# Editing a nanobody against a Thermofilum nucleotidyltransferase

The target was a polymerase beta nucleotidyltransferase domain-containing protein from Thermofilum sp., possibly a single domain of it.

Target sequence: MDREILKIIRNSILDVAERYNIEIDRIILFGSRARGDHREDSDWDILIIVRDFYGKRVLDDFWLDVKRKLVGEGIISEILVVDREKYERYRHLTGFVYYWAEKEGILVT

Starting nanobody (VHH): QVKLQQSGGGLVQPGGSLRLSCAASESILNADAMGWYRQAPGNQRELVATILKGNGIYYADSVKGRFTISRDNAKNTVYLQMNNLEPGDTAVYYCNLLKFNPTHGLDEYWGQGTQVTVSS

A model of the two together, with the target as the first chain:
Amino acid sequence: MDREILKIIRNSILDVAERYNIEIDRIILFGSRARGDHREDSDWDILIIVRDFYGKRVLDDFWLDVKRKLVGEGIISEILVVDREKYERYRHLTGFVYYWAEKEGILVT
Amino acid sequence: QVKLQQSGGGLVQPGGSLRLSCAASESILNADAMGWYRQAPGNQRELVATILKGNGIYYADSVKGRFTISRDNAKNTVYLQMNNLEPGDTAVYYCNLLKFNPTHGLDEYWGQGTQVTVSS
Repeated sequence: MDREILKIIRNSILDVAERYNIEIDRIILFGSRARGDHREDSDWDILIIVRDFYGKRVLDDFWLDVKRKLVGEGIISEILVVDREKYERYRHLTGFVYYWAEKEGILVT
Repeated sequence: QVKLQQSGGGLVQPGGSLRLSCAASESILNADAMGWYRQAPGNQRELVATILKGNGIYYADSVKGRFTISRDNAKNTVYLQMNNLEPGDTAVYYCNLLKFNPTHGLDEYWGQGTQVTVSS
């Protein structure tokens, strides 16, 4: 079940990224589902690391269309988008979600 | 847009002290982090110190015990107190302010940079 939902998440993100000409660097599952302490109805916490900064407007629209596509698949998600440069610069700051994604996340792709 | 104005750098002898200031154009209460980075010629910009919204503080090993980061929320200002300065601390120092944004990552604001030179 979790593997099949992650495949749907992965494919949904890649499909939207193709429409926006965005190159995905990594997709990381984090939060309770990555730790294994989730409930059946817990959100899917997903960090999408894109290769470059494509601009705030483009990334906001990309985020929205990913969110819409996952809602259409019946997947309740928390989607975060960040470019690779910012992720690498700040992933060591323990007050940021990037730290926890790095420490306990599961690579989806 | 948040603007960051830096002050307080200069030339100092080894063992001396400097205090850097970084004043924000708006309230820093909602900043997720403020910090200081430095860059010497030919090197990458490196973390010096960070203060987080929840008051977590991080220092690079090379400055621990000598530098102190602090903030004054009423003045929207973050400070770096640099004591016992060494020639290896010579660099341009940059403050930054980070606001988390789920849809496009971080809103990242940088100060203009200030030179610190430690030489006899």

The site comprised a target strand (Glu78 to Val82), a loop (His92 to Phe96) and helical residues including Lys56, Asp60, Trp63, Arg89 and Tyr90. The binder met it mainly through CDR3, with CDR1 and CDR2 beside the loop. Numbering is sequential along each chain, not an antibody scheme.

All structures, and all gains or losses in binding, were computed rather than measured.

## Design 1: p.Asp107Gln

When p.Asp107Gln was introduced into the starting binder, the first lead, predicted binding declined sharply. Asp107 in CDR3 had formed a salt bridge with target Lys56. With neutral, longer glutamine, the binder could not be placed reliably, suggesting a need for aspartate's charge, its short reach or both.

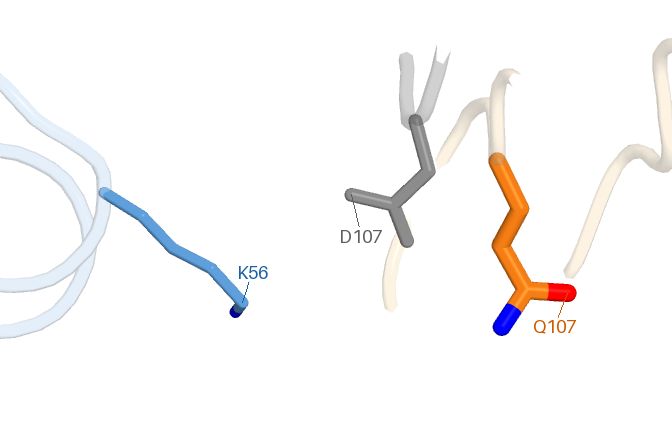
The p.Asp107Gln edit beside target Lys56, with the old side chain gray, the new one orange and target residues blue. Throughout, dashed lines are the polar contacts of just the one model drawn; the description keeps to bonds found in a majority of the models.

## Design 2: p.Leu52Tyr

With p.Leu52Tyr, the design was likely a better binder than the current lead. Leu52 in CDR2 had only grazed target Thr94 and Gly95. Tyrosine hydrogen-bonded to the Thr94 backbone and lay against Gly95 and Phe96. Elsewhere, binder Leu106 gained a backbone hydrogen bond with target Lys86, while binder Thr50 left target Leu93. A polar group may suit this loop better than leucine does. The edit was carried forward.

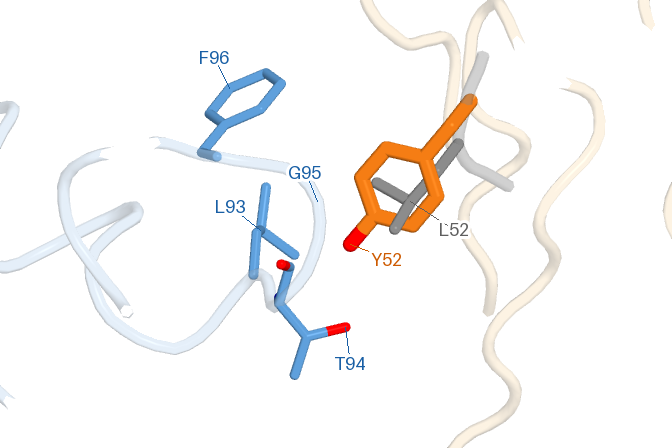
The p.Leu52Tyr edit beside target Leu93, Thr94, Gly95 and Phe96.

## Design 3: p.Tyr52Thr

The binder with p.Tyr52Thr roughly matched the current lead in predicted binding. Small, polar threonine gave up tyrosine's hydrogen bond and packing, merely brushing target Gly95, while binder Thr50 regained target Leu93. That recovery may have compensated, but tyrosine's particular contacts appeared dispensable. The lead kept Tyr52.

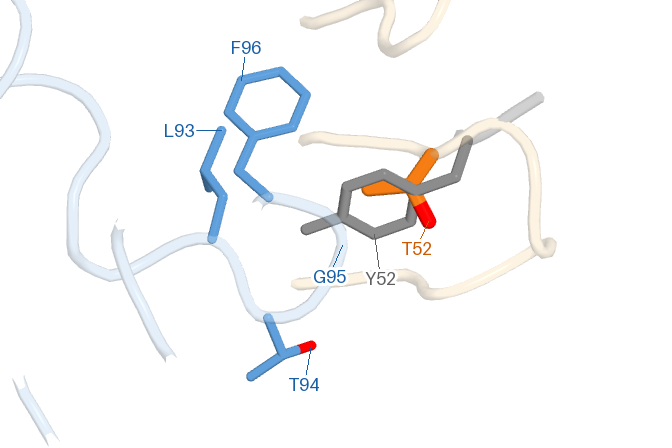
The p.Tyr52Thr edit beside target residues Leu93 to Phe96.

## Design 4: p.Asp107Glu

Given p.Asp107Glu, the binder was predicted to bind far less readily, and no trustworthy complex emerged. Glutamate retained the charge that had paired with target Lys56 but added a methylene group. Since glutamine and glutamate both fared badly, charge alone seemed insufficient, and aspartate's length probably mattered. Asp107 stayed.

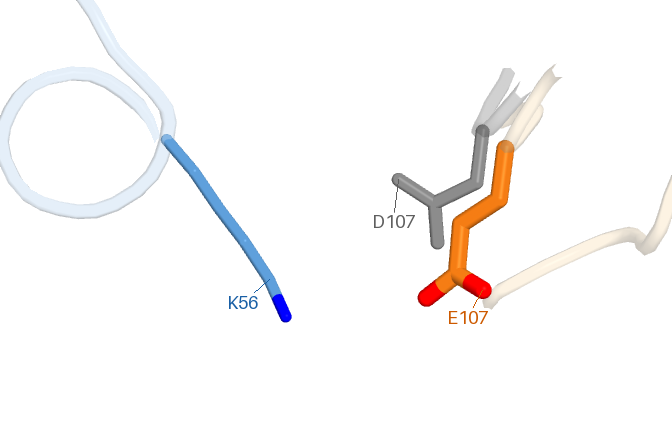
The p.Asp107Glu edit beside target Lys56.

## Design 5: p.Asn96Asp

When p.Asn96Asp entered the current lead, modelled binding fell steeply. Binder Asn96, at the base of CDR3, had hydrogen-bonded to target Tyr90, which aspartate scarcely reached. The two side chains are similar in shape, so the likely cost was losing the amide donor or placing a charge in a sheltered spot. The edit was dropped.

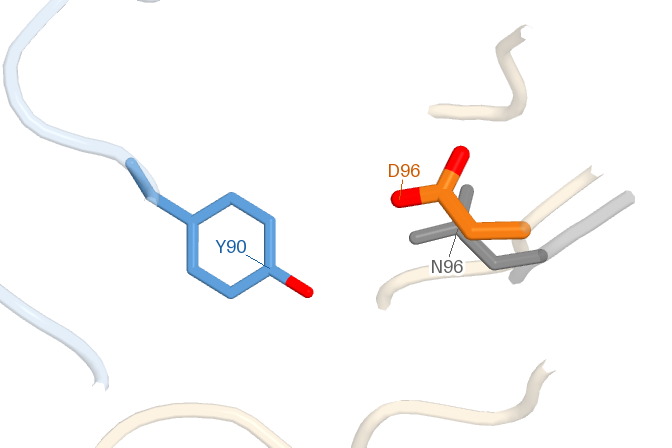
The p.Asn96Asp edit beside target Tyr90.

## Design 6: p.Phe100Met and p.Pro102Ile

With p.Phe100Met and p.Pro102Ile in CDR3, the design was likely a poorer binder than the current lead. Phe100 had nestled against target Leu80, Val97 and Tyr98, whereas methionine touched Leu80 and Phe96. Ile102 exchanged proline's backbone pairing with target Val81 for packing and a backbone hydrogen bond with target Trp63. Either change could have loosened the loop's seating, and neither was kept.

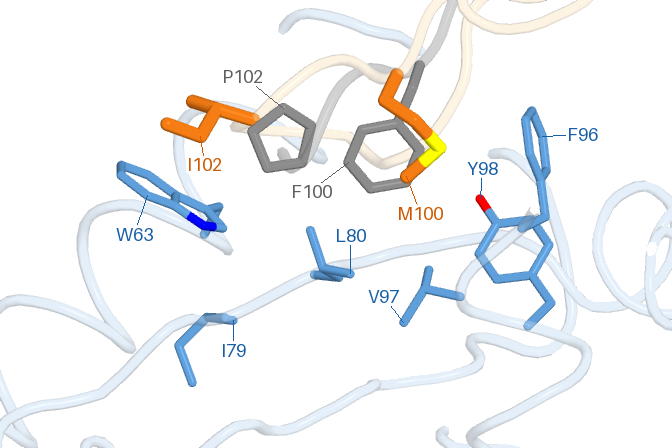
The p.Phe100Met and p.Pro102Ile edits among target Trp63, Ile79, Leu80, Phe96, Val97 and Tyr98.

## Design 7: p.Phe100Leu and p.Glu108Tyr

The binder with p.Phe100Leu and p.Glu108Tyr was predicted to underperform the current lead badly, and its placement was uncertain. Leucine removed the ring from the hydrophobic patch around target Val97. Tyrosine replaced CDR3's Glu108, which had formed a salt bridge with target Arg89, hydrogen-bonded to Tyr90 and leaned on Lys86. The effects could not be separated, and both edits were discarded.

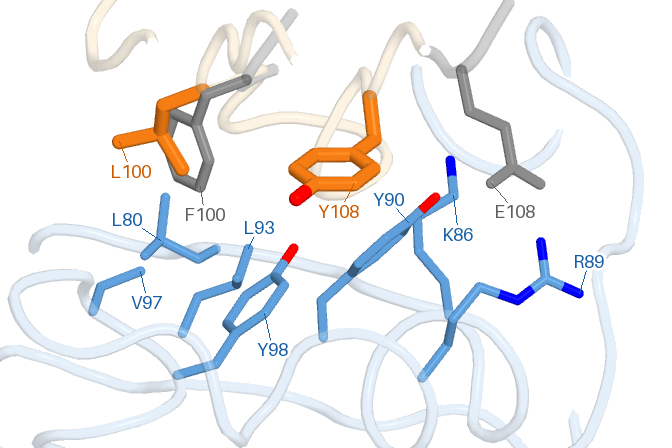
The p.Phe100Leu and p.Glu108Tyr edits among target Leu80, Lys86, Arg89, Tyr90, Leu93, Val97 and Tyr98.

## Design 8: p.Leu98Phe

Carrying p.Leu98Phe, the binder was expected to bind less readily. In CDR3, phenylalanine kept leucine's contacts with target Tyr90 and Phe96 and added Leu93. However, binder Asp32 lost target Phe96, and binder Tyr52 and Asn96 lost their hydrogen bonds to the target. The larger ring apparently gained contact by displacing its neighbors, so Leu98 remained.

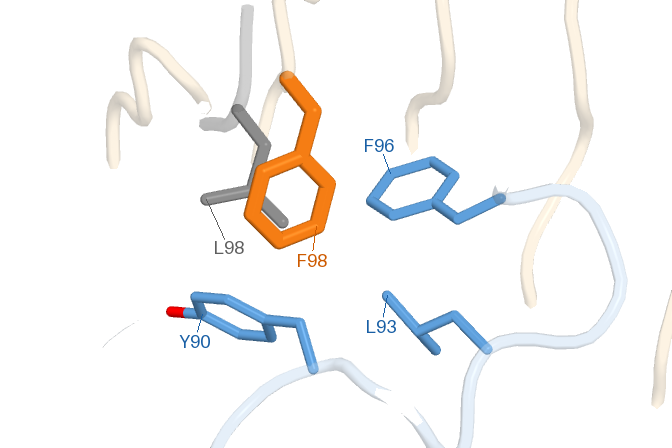
The p.Leu98Phe edit beside target Tyr90, Leu93 and Phe96.

## Design 9: p.Tyr52Met and p.Glu108Gln

When p.Tyr52Met and p.Glu108Gln were introduced, predicted binding dropped heavily, with no dependable binding arrangement. Methionine lacked the hydroxyl tyrosine had offered the target loop, and glutamine lacked the charge for target Arg89. Because binder position 52 had tolerated threonine, the lost charge was the likelier cause, though this pair could not establish it. The lead was unchanged.

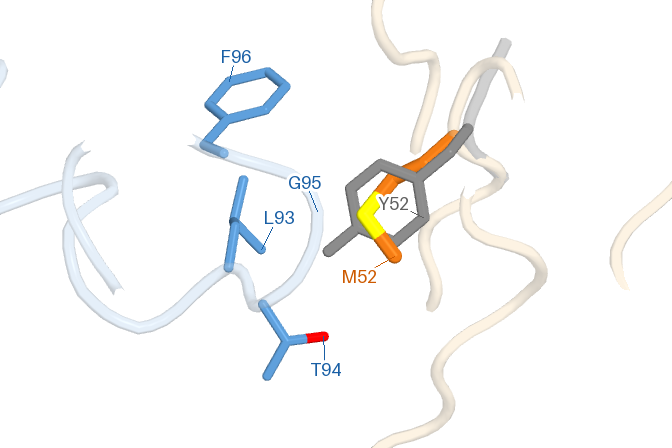
The p.Tyr52Met edit, laid onto the earlier design's pose, beside target residues Leu93 to Phe96.

## Design 10: p.Leu106Phe

With p.Leu106Phe, the design was likely on par with the current lead. Like leucine, this CDR3 phenylalanine sat against target Tyr90, Phe96 and Tyr98 and kept the backbone hydrogen bond with Lys86. Binder Leu98 lost touch with target Phe96. The aromatic cluster seemed to accept either hydrophobic side chain without rewarding extra bulk, and Leu106 stayed.

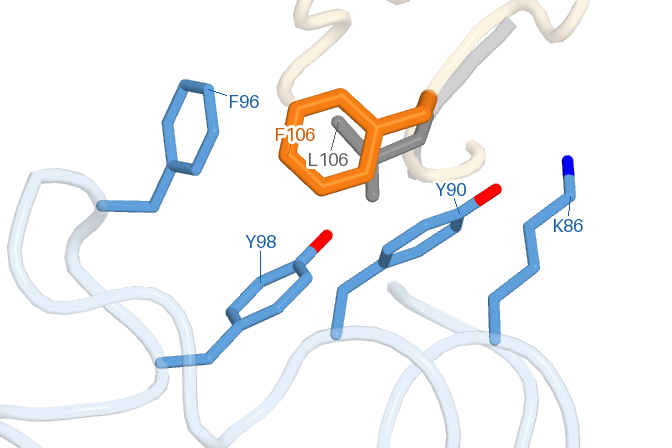
The p.Leu106Phe edit among target Lys86, Tyr90, Phe96 and Tyr98.

## Design 11: p.Glu108Leu

The binder with p.Glu108Leu fell far short of the current lead in predicted binding, and it could not be positioned with confidence. Leucine could supply neither the salt bridge to target Arg89 nor the hydrogen bond to Tyr90. This single edit supported a need for glutamate's carboxylate, consistent with the paired tyrosine and glutamine variants. Glu108 was retained.

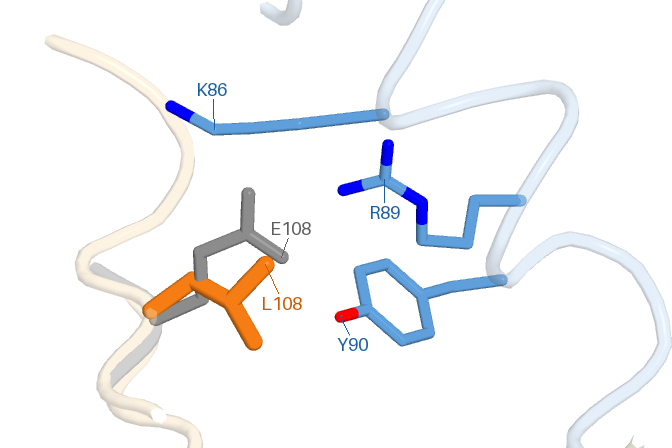
The p.Glu108Leu edit, laid onto the earlier design's pose, beside target Lys86, Arg89 and Tyr90.

## Design 12: p.Asn101His and p.Thr103Ser

Given p.Asn101His and p.Thr103Ser in CDR3, the binder was predicted to bind more readily. Asn101 had skimmed target Asp60 and Val81, and histidine skimmed only Val81. Ser103 preserved threonine's hydrogen bond to Asp60 and its packing against Asp60 and Trp63. Binder Leu106 lost its bond with target Lys86. These contacts did not explain the gain. Both edits joined the lead.

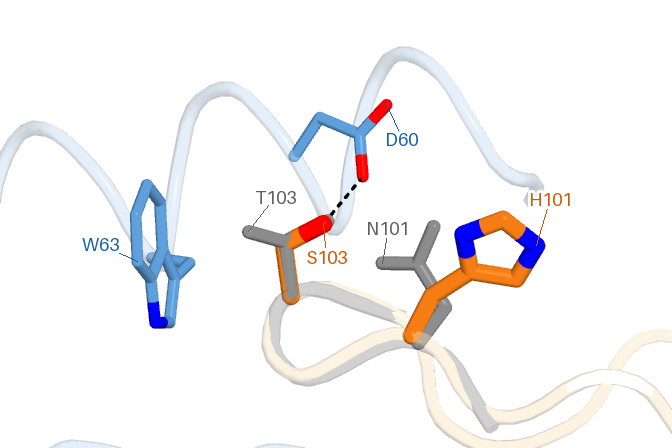
The p.Asn101His and p.Thr103Ser edits beside target Asp60 and Trp63.

## Design 13: p.Pro102Asn and p.Leu106Gly

When p.Pro102Asn and p.Leu106Gly were introduced, computed binding declined. Asn102 kept the backbone pairing with target Val81 but shifted from Trp63 to Leu80. Glycine vacated the target's aromatic cluster, making only a backbone hydrogen bond with Lys86.

Binder His104 gained backbone bonds and Thr50 regained packing, but binder Asn96 lost its bond to target Tyr90, and binder Phe100 left target Leu80 and Val97. The new bonds plausibly could not replace the lost hydrophobic contact. Neither edit was kept.

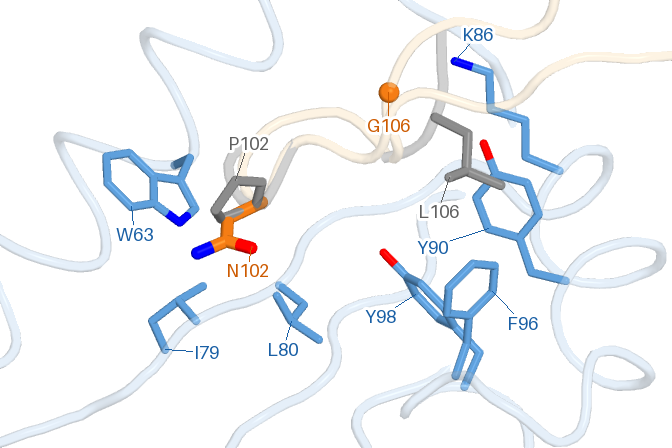
The p.Pro102Asn and p.Leu106Gly edits among target Trp63, Ile79, Leu80, Lys86, Tyr90, Phe96 and Tyr98.

## Design 14: p.Tyr58Glu and p.Pro102Arg

With p.Tyr58Glu and p.Pro102Arg, the design was likely a better binder than the current lead. Tyr58 in CDR2 had by then no steady target contact, whereas glutamate hydrogen-bonded to the side chain and backbone of target Thr94. Arg102 gave up proline's contact with target Trp63, kept the Val81 pairing, lay along Leu80 and formed a salt bridge with Glu78. Either new polar link might have helped, and both edits were carried forward.

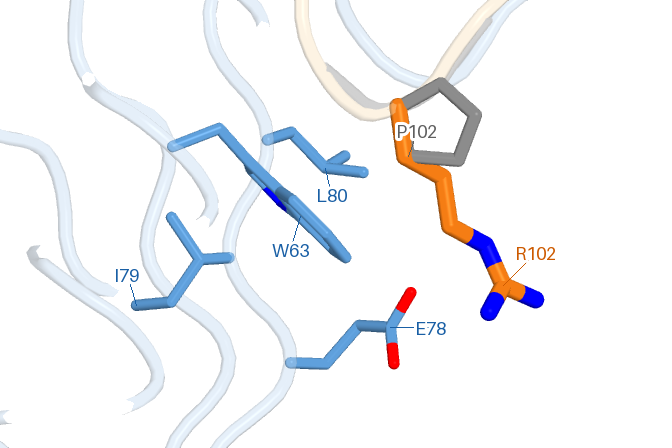
The p.Pro102Arg edit beside target Trp63, Glu78, Ile79 and Leu80.

## Design 15: p.Asp32Trp and p.Ser103His

The binder with p.Asp32Trp and p.Ser103His was predicted to underperform the current lead by a wide margin. Trp32 in CDR1 touched target Phe96, as aspartate had. His103 lost serine's hold on target Asp60 and Trp63, perhaps being too bulky. Binder Tyr52 gained contact with target Phe96 but lost its bond to Thr94. Either edit could have been responsible, and both were dropped.

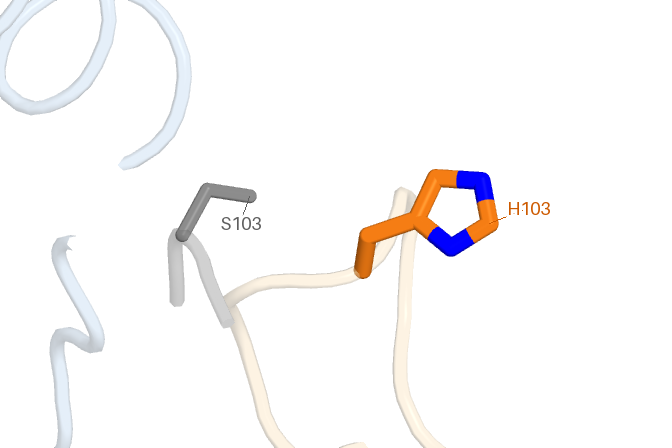
The p.Ser103His edit, with the old binder laid onto the new pose and no target residue close enough to draw.

## Design 16: p.Phe100Ile and p.Ser103Thr

Carrying p.Phe100Ile and p.Ser103Thr, the binder was expected to bind less readily. Ile100 touched only target Phe96, abandoning Leu80, Val97 and Tyr98, while Thr103 reproduced serine's contacts. Extra packing by binder Tyr52 and Leu106 did not make up the difference. The missing ring was the likelier cause, although it was not tested alone. The lead stood.

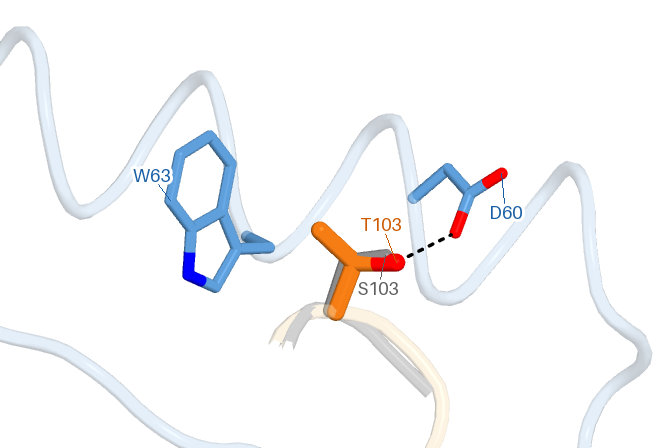
The p.Ser103Thr edit beside target Asp60 and Trp63.

## The final design

Design 14 was best overall, with far better predicted binding than the start and a confidently modelled interface. It carried p.Leu52Tyr, p.Tyr58Glu, p.Asn101His, p.Pro102Arg and p.Thr103Ser.

Final sequence: QVKLQQSGGGLVQPGGSLRLSCAASESILNADAMGWYRQAPGNQRELVATIYKGNGIEYADSVKGRFTISRDNAKNTVYLQMNNLEPGDTAVYYCNLLKFHRSHGLDEYWGQGTQVTVSS

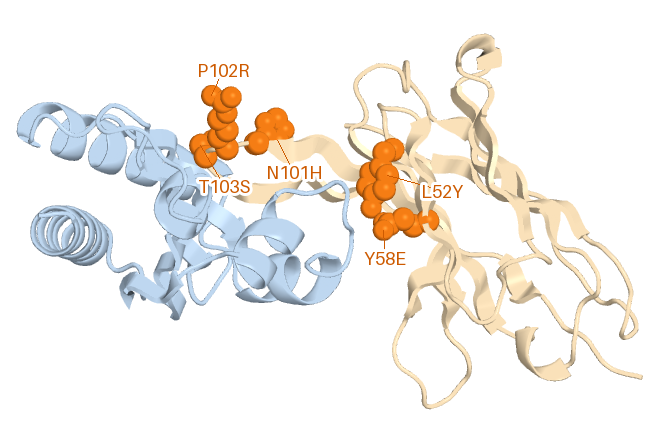
The whole final complex, with the target pale blue, the binder pale orange and side chains differing from the start as orange spheres.

## What this target wants

The predictions favored a precise set of polar CDR3 residues: Asp107 for target Lys56, Glu108 for target Arg89 and Tyr90, and neutral Asn96 for target Tyr90. They also favored a hydrophobic center, with binder Leu98 and leucine or phenylalanine at 106 against target Tyr90 and Phe96. Binder Phe100 appeared best for the Leu80, Val97 and Tyr98 patch, though it was only ever changed alongside another residue.

Around that center, the preferred designs kept backbone pairing with target Val81 and a small hydroxyl side chain at binder 103 for target Asp60. Tyrosine or threonine served at binder 52. Binder Arg102 facing target Glu78 and binder Glu58 facing target Thr94 were favored as a pair.

The predictions argued against lengthening binder Asp107, removing the charge at 108, acidifying 96 or enlarging 98. Less certainly, they disfavored a nonaromatic residue at 100, bulk at 103 and glycine at 106.